Target, the first OB-fold domain of an olive (Olea europaea subsp. europaea) protein of the replication protein A 70 kDa DNA-binding subunit B/D type: MAAPHKFILQISASKTNWSVKVIVVRKQFPKTARNSNSRYQNLTLMDLERKEITATMYDANITALNNQFELGKTNIVSNATVKDFKSEFRSFPEQKMWNVTGRTNVEELNEDNLNVMFSKFELTAFK

Starting binder, a 93-residue helical minibinder: SPEMRQLRQILRKLLRAAKNMIKYMEKNGYDEDDLKMAKKIYKKLKKAKNSNVSEKELKKVLRKALSVIQEIRGILAGGGTEDAFDAYIDDNQ

Structure prediction before any mutation:
Amino acid sequence: MAAPHKFILQISASKTNWSVKVIVVRKQFPKTARNSNSRYQNLTLMDLERKEITATMYDANITALNNQFELGKTNIVSNATVKDFKSEFRSFPEQKMWNVTGRTNVEELNEDNLNVMFSKFELTAFK
Amino acid sequence: SPEMRQLRQILRKLLRAAKNMIKYMEKNGYDEDDLKMAKKIYKKLKKAKNSNVSEKELKKVLRKALSVIQEIRGILAGGGTEDAFDAYIDDNQ
């Protein structure tokens, strides 16, 4: 039997050999960093306890993982690099983010949560 | 099928949202490239509504539309871009 998946709040920068089952609830477009030619792409992932975290892919990892992390799909993410959110951008103290790196394993499950994503999505801003 | 009916309902709601978003952006003079992106997804949704696409293709169109609409919502709210920029610099070893 594989070890049980952790939840986002159980993951610290020092923890190794972890996995979390997450739903992709937001997939932003790739963008170019302000002060370099490097590219980044932000995701919002949500675990089974409905805790959310920002995960970022950089440069070649954007292309390598483009067909994974589809909006509304469930993935098992293992061993992303845990970072502190920059203090000026945090919504709360000690807020963390994940960098998806070459060490990170991503396994897409055959689960589709488009209905969950639509229920989270609010369309009223454009009356 | 029940799944297809549900997806078609989501399609209709996303079409309405995209149309309203385009009207808002035209009235308020938003960036031409953002407006083109919104119009492109509206056309894609409209095409899917008017054709007999497979469930797989419909899901693909709906995922793309949700992603585009979420992106434009972030732009209209004035958020997003600078926080990712700073995170990249810290991780660039």
């Amino acid at each position: 039997m594989a070890a049980p998946h952790k939840f986002i709040l159980q993951i610290s920068a020092s923890k190794t050999n972890w996995s979390v089952k997450v739903i992709v609830v937001r997939k932003q477009f790739p963008k170019t960093a302000r002060n370099s030619n490097s590219r980044y792409q932000n995701l919002t992932l949500m675990d089974l306890e409905r805790k959310e975290i920002t995960a970022t892919m950089y440069d070649a990892n954007i292309t390598a993982l483009n067909n994974q992390f589809e909006l509304g799909k469930t993935n098992i993410v293992s061993n992303a690099t845990v970072k502190d959110f920059k203090s000026e951008f945090r919504s709360f103290p000690e807020q963390k983010m994940w960098n998806v790196t070459g060490r990170t394993n991503v396994e897409e499950l055959n689960e589709d949560n488009l209905n969950v994503m639509f229920s989270k999505f609010e369309l009223t801003a454009f009356k | 099928s029940p799944e297809m009916r549900q997806l078609r309902q989501i399609l209709r709601k996303l079409l309405r949202a995209a149309k309203n978003m385009i009207k808002y952006m035209e009235k308020n003079g938003y960036d031409e490239d953002d407006l083109k992106m919104a119009k492109k997804i509206y056309k894609k949704l409209k095409k899917a509504k008017n054709s007999n696409v497979s469930e797989k293709e419909l899901k693909k169109v709906l995922r793309k539309a949700l992603s585009v609409i979420q992106e434009i919502r972030g732009i209209l709210a004035g958020g997003g871009t600078e926080d990712a920029f700073d995170a990249y610099i810290d991780d660039n070893q």

The site includes a hydrophobic helical patch (target Leu114, Met117, Phe118, Phe121) with Phe126 nearby, and a mixed surface of strands and loops (target Arg26, Phe29, Lys31, Arg34, Tyr40). The binder initially docks through helices 1 and 3, with one contact from helix 2. All structures and effects here are computed, not measured. Each design is compared with the working design, the best so far.

## Design 1

What does A84P/A87R do in helix 4?

Prediction: Predicted affinity is essentially unchanged. Both new side chains reach target Phe89, where the alanines had no lasting contact, but binder Arg87 also approaches target Arg34. Repulsion may offset the added packing. The starting binder stays.

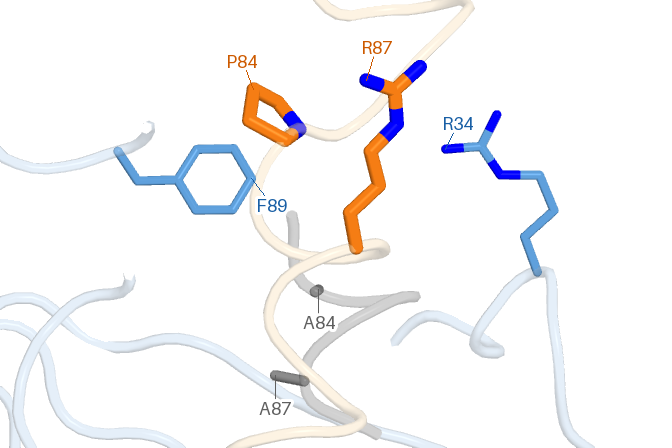
A84P/A87R near target Arg34 and Phe89, with the old binder overlaid on the new pose: old side chains gray, new ones orange, target residues blue. Here and below, any dashes link polar atoms that lie close in one sampled model; the discussion ignores those that don't recur across predictions.

## Design 2

How does K13R/E82H fare?

Prediction: There is little change in predicted affinity. In helix 1, arginine lies against target Phe118 as lysine did, while neither residue at binder position 82 holds a contact. The pair is dropped.

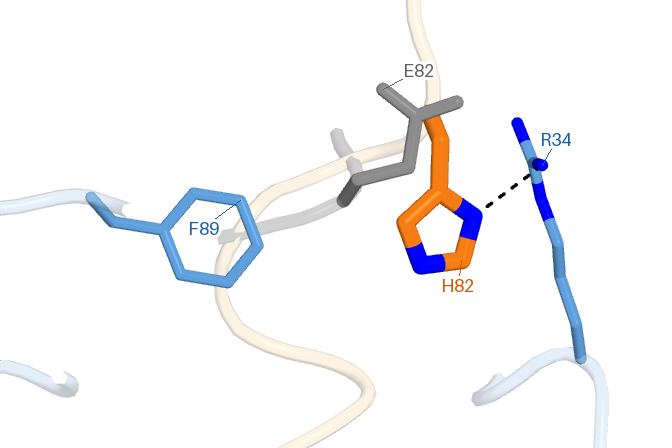
E82H with target Arg34 and Phe89.

## Design 3

What follows from L76I/T81S?

Prediction: Predicted affinity increases, and this becomes the working design. Binder Ile76 loses leucine's contact with target Phe126, and Ser81 only grazes target Phe89, which hardly explains the gain. Helix 4 may settle better: binder Phe85 now meets target Phe89, and binder Asp86 pairs with target Lys31.

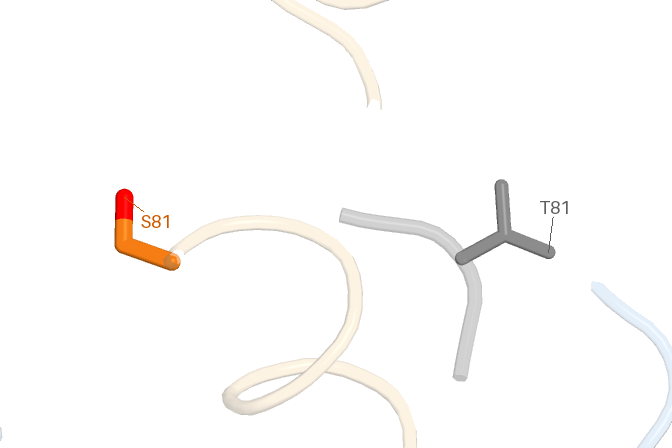
T81S, with the old binder overlaid on the new pose and no target residue close enough to draw.

## Design 4

What does Q70M do in helix 3?

Prediction: This substitution increases predicted affinity and is kept. Glutamine hydrogen-bonded to the backbone of target Val25 and lay against Arg26. Methionine instead packs against target Leu71 and Phe121, and binder Leu66 gains contacts with target Leu71 and Phe118. A flexible nonpolar chain apparently suits this hydrophobic cluster better than an amide.

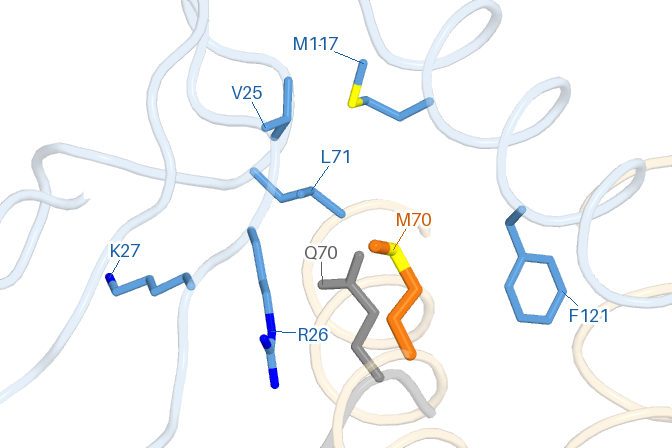
Q70M among target Val25, Arg26, Leu71 and Phe121.

## Design 5

What is the effect of I10M/A77K?

Prediction: Predicted affinity increases, so both are carried forward. In helix 1, the longer Met10 keeps isoleucine's contact with target Phe118 and adds Leu114. Binder Lys77 merely brushes target Thr124, whose backbone gains a hydrogen bond from binder Arg73. Either substitution could be responsible.

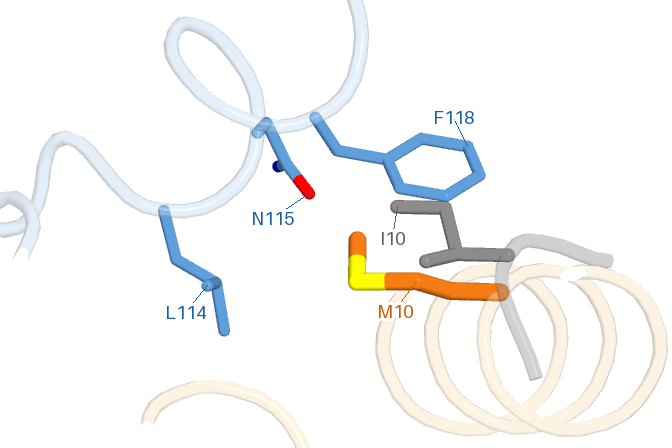
I10M beside target Leu114, Asn115 and Phe118.

## Design 6

How does R63L fare in helix 3?

Prediction: Predicted affinity decreases, and arginine stays. Binder Arg63 forms salt bridges with target Glu70 and Asp112 and hydrogen-bonds to the backbone of target Leu71. Leucine touches target Asp112, Leu114 and Met117 but can make none of those bonds. Nonpolar packing seems a poor exchange at this acidic edge.

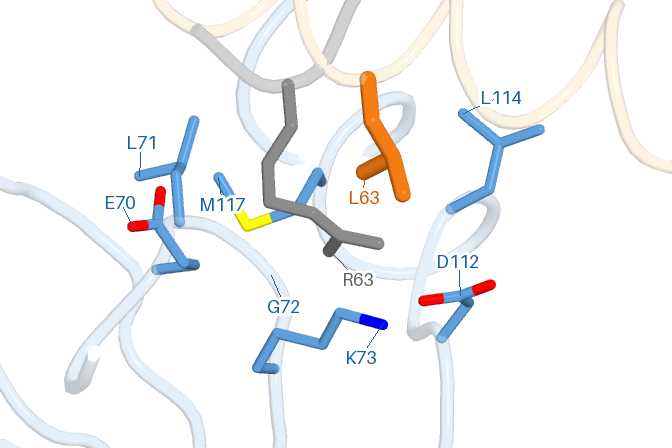
R63L among target Glu70, Leu71, Asp112, Leu114 and Met117.

## Design 7

What does A87E/I89W do in helix 4?

Prediction: Predicted affinity holds level. Binder Glu87 rests against target Arg34, which alanine only skimmed, but forms no salt bridge. Trp89 trades isoleucine's contacts with target Tyr40 and Tyr58 for one with Met97, so the extra bulk seems only to relocate packing. Neither is kept.

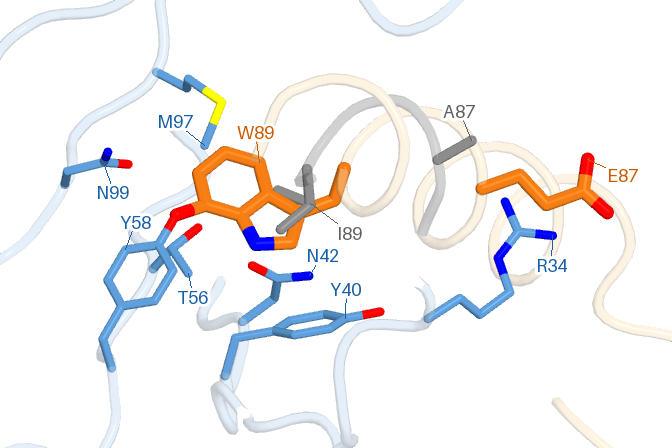
A87E/I89W near target Arg34, Tyr40, Tyr58 and Met97.

## Design 8

What happens with E71L/F85M?

Prediction: The pair decreases predicted affinity and is dropped. Binder Glu71, in helix 3, lay along target Arg26 through Phe29 and formed a salt bridge with Arg26; leucine only touches that arginine. Binder Met85 keeps phenylalanine's contacts with target Phe85 and Phe89 but loses Asn42. The missing charge is a plausible cause, though it is not tested alone.

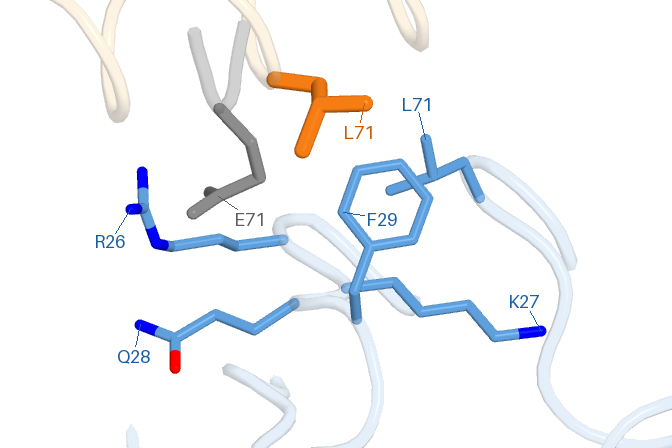
E71L beside target Arg26, Lys27, Gln28 and Phe29.

## Design 9

How does F85L/D86L fare in helix 4?

Prediction: Predicted affinity stays about the same. Binder Leu85 still meets target Phe85 but loses Asn42 and Phe89. Binder Leu86 gives up aspartate's hydrogen bond to target Tyr40 while packing against Ala33, Arg34 and Tyr40. Gains and losses may cancel, and the working design stands.

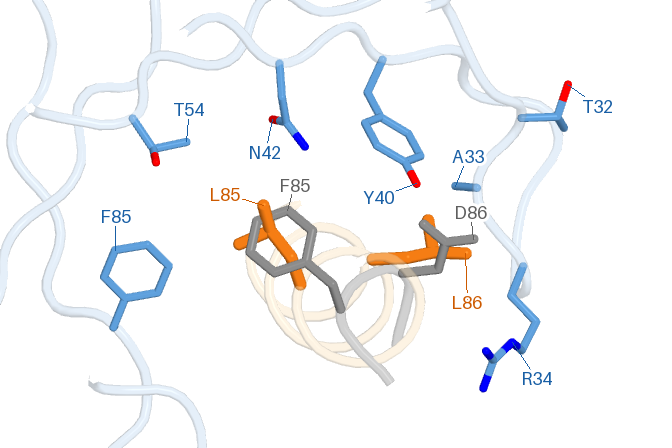
F85L/D86L near target Ala33, Arg34, Tyr40, Asn42 and Phe85.

## Design 10

What does D90E do in helix 4?

Prediction: An increase in predicted affinity makes this the working design. Aspartate hydrogen-bonded to the backbone of target Arg34 and Asn35. Glutamate keeps the first bond and adds a salt bridge with target Arg34 and a hydrogen bond to Tyr40. One extra methylene probably lets the same charge reach better partners.

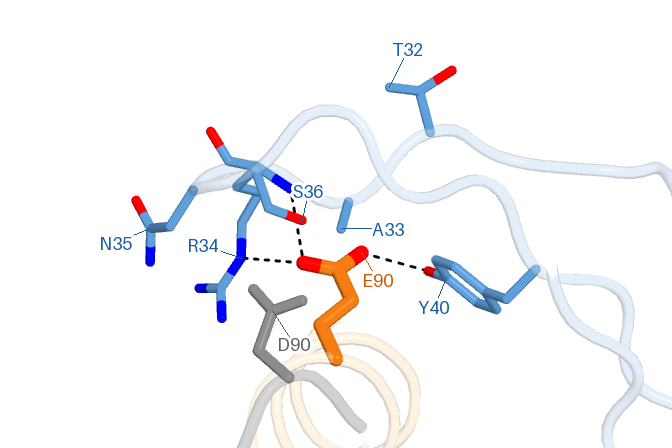
D90E beside target Ala33, Arg34, Asn35 and Tyr40.

## Design 11

What follows from Y24A in helix 1?

Prediction: Predicted affinity hardly moves. Neither tyrosine nor alanine holds a target contact in this comparison, so removing the ring apparently costs little. Tyrosine is retained.

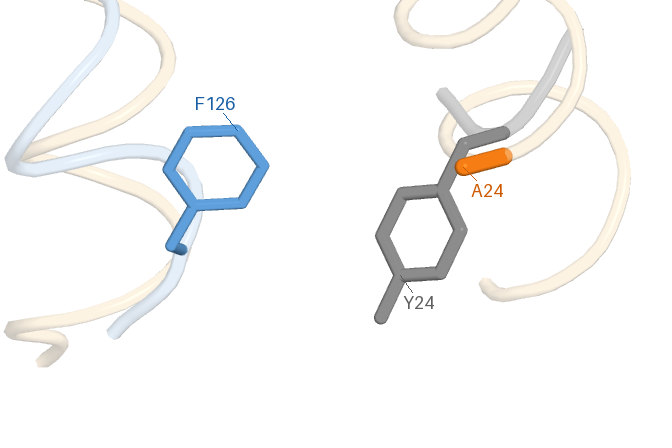
Y24A with target Phe126.

## Design 12

What is the effect of M21T/L62V?

Prediction: Together they increase predicted affinity, and both are kept. In helix 1, Thr21 packs against target Phe126, which methionine no longer reliably touched. In helix 3, Val62 grazes target Leu114 as leucine did. Binder Ala17 gains target Phe121, and binder Lys59 pairs with target Asp112. Smaller side chains may let the helices reseat, but neither can be credited alone.

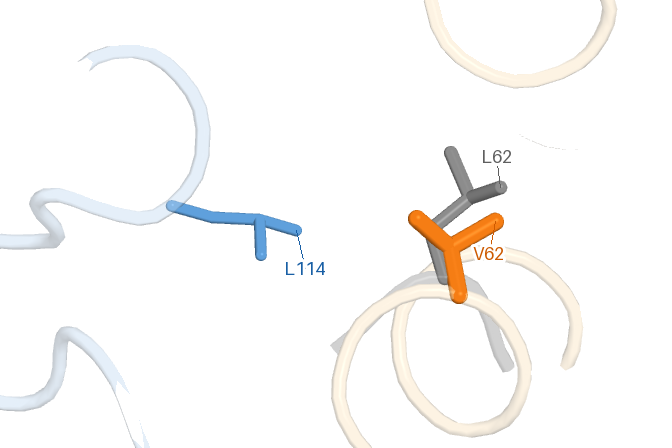
L62V beside target Leu114.

## Design 13

What does Q93L do at the binder's C-terminus?

Prediction: Predicted affinity is comparable. Leucine keeps the contact with target Tyr58 and exchanges glutamine's hydrogen bond to target Ser38 for packing against Tyr40. This end seems to tolerate either chemistry, and glutamine stays.

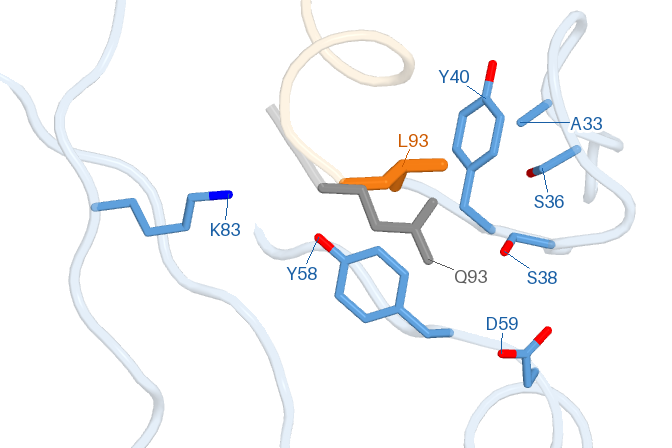
Q93L near target Ser38, Tyr40 and Tyr58.

## Design 14

How does R63H/R73Y fare in helix 3?

Prediction: Predicted affinity decreases, so both arginines remain. Binder His63 preserves the hydrogen bond to target Leu71 but loses the salt bridge with Asp112, consistent with a need for positive charge. Binder Tyr73 keeps target Phe121 but swaps Phe126 for Thr124 and Ala125, which may also contribute.

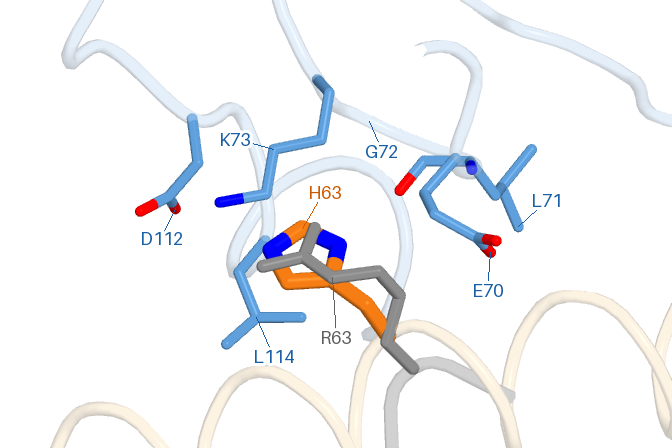
R63H among target Glu70, Leu71, Lys73, Asp112 and Leu114.

## Design 15

What happens with L66K/N92Y?

Prediction: Predicted affinity decreases sharply, and the pair is rejected. The binder cannot be placed reliably, so its new contacts are unknown. Binder Leu66 sat among target Leu71, Met117, Phe118 and Phe121, while the backbone of binder Asn92 bonded to target Lys83. Forcing a charge into that hydrophobic pocket is the likelier cause, though the tyrosine is not ruled out.

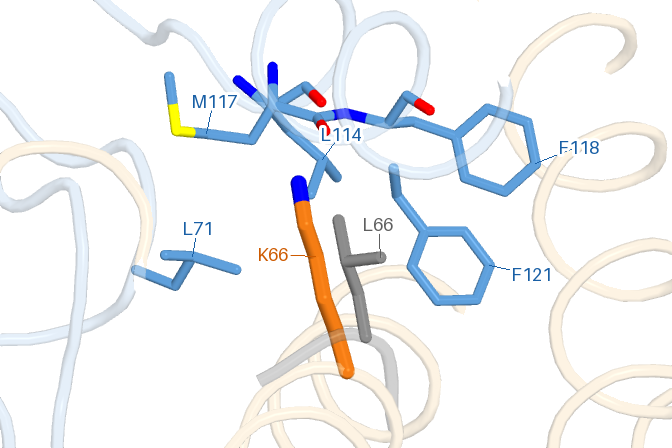
L66K overlaid on the earlier design's pose, among target Leu71, Met117, Phe118 and Phe121.

## Design 16

What does M37I/R63D do?

Prediction: The result is a decrease in predicted affinity, and neither is kept. In helix 2, Ile37 touches target Phe29 as methionine did. Binder Asp63 pairs with target Lys73, but loses the bond to Leu71 and puts a negative charge beside Asp112. The charge reversal probably accounts for the loss.

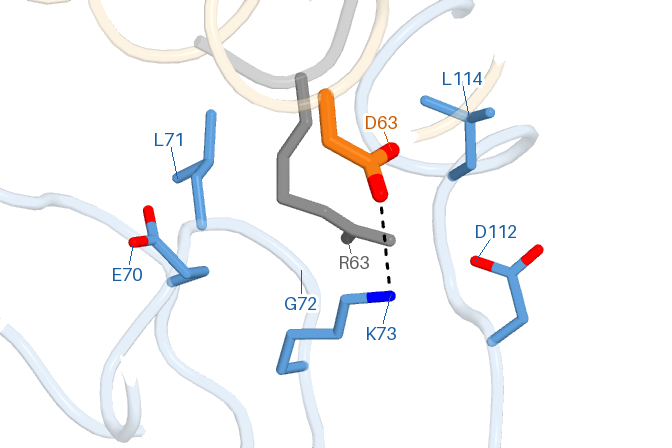
R63D among target Glu70, Leu71, Lys73 and Asp112.

## Design 17

What follows from A17M/D86N?

Prediction: Predicted affinity decreases, leaving the working design in place. Binder Met17 touches target Phe121 as alanine did, but binder Leu14 loses that ring, suggesting crowding. Binder Asn86 gains contact with target Tyr40 and a hydrogen bond to Asn42 while losing aspartate's salt bridge with Lys31. Either change could matter.

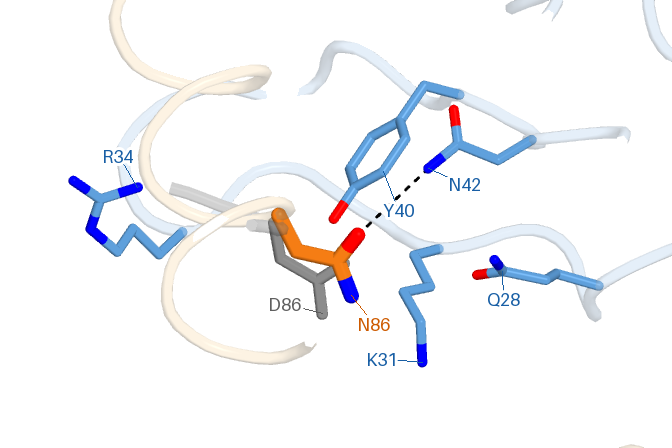
D86N near target Lys31, Tyr40 and Asn42.

## The resulting binder

Design 12 is the best overall, carrying I10M/M21T/L62V/Q70M/L76I/A77K/T81S/D90E. Its modelled interface is confident, and its predicted affinity is far above the starting binder's.

Final sequence: SPEMRQLRQMLRKLLRAAKNTIKYMEKNGYDEDDLKMAKKIYKKLKKAKNSNVSEKELKKVVRKALSVIMEIRGIIKGGGSEDAFDAYIEDNQ

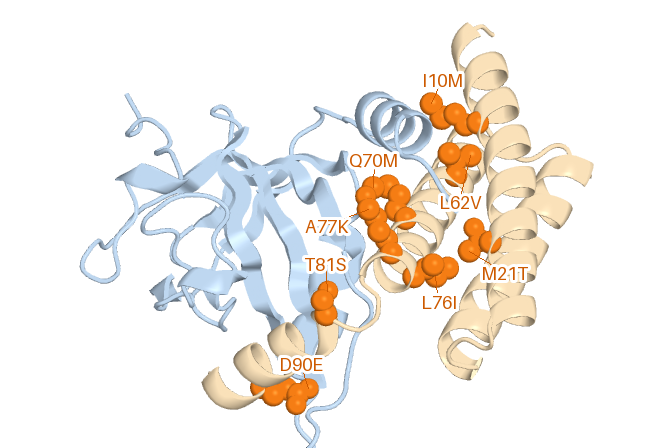
The final complex, with the target pale blue, the binder pale orange and side chains that differ from the start as orange spheres.

## What this target wants

The predictions favor nonpolar coverage of target Phe118 and Phe121 by binder Met10, Leu14, Ala17, Leu66, Ile69 and Met70. Binder Thr21, Arg73 and Ile76 cover target Phe126 in the final model, while Met37, Val68, Ile72 and Ile75 surround target Phe29.

Around this core, they favor matched charges: binder Arg63 and Lys59 toward target Asp112, binder Glu71 and Glu82 toward target Arg26, and binder Asp86 toward target Lys31. In helix 4, binder Phe85 meets target Phe85 and Phe89, and glutamate outperforms aspartate at position 90, beside target Arg34 and Tyr40. Methionine at 70, arginine at 63 and glutamate at 90 have the clearest support, each from a single substitution.

The predictions argue against replacing binder Arg63 and, on evidence from paired substitutions, against a charge at 66, removing the acid at 71, or combining bulk at 17 with a neutral residue at 86. The changes tried at binder positions 13, 24, 84, 87, 89 and 93 offer no clear predicted gain.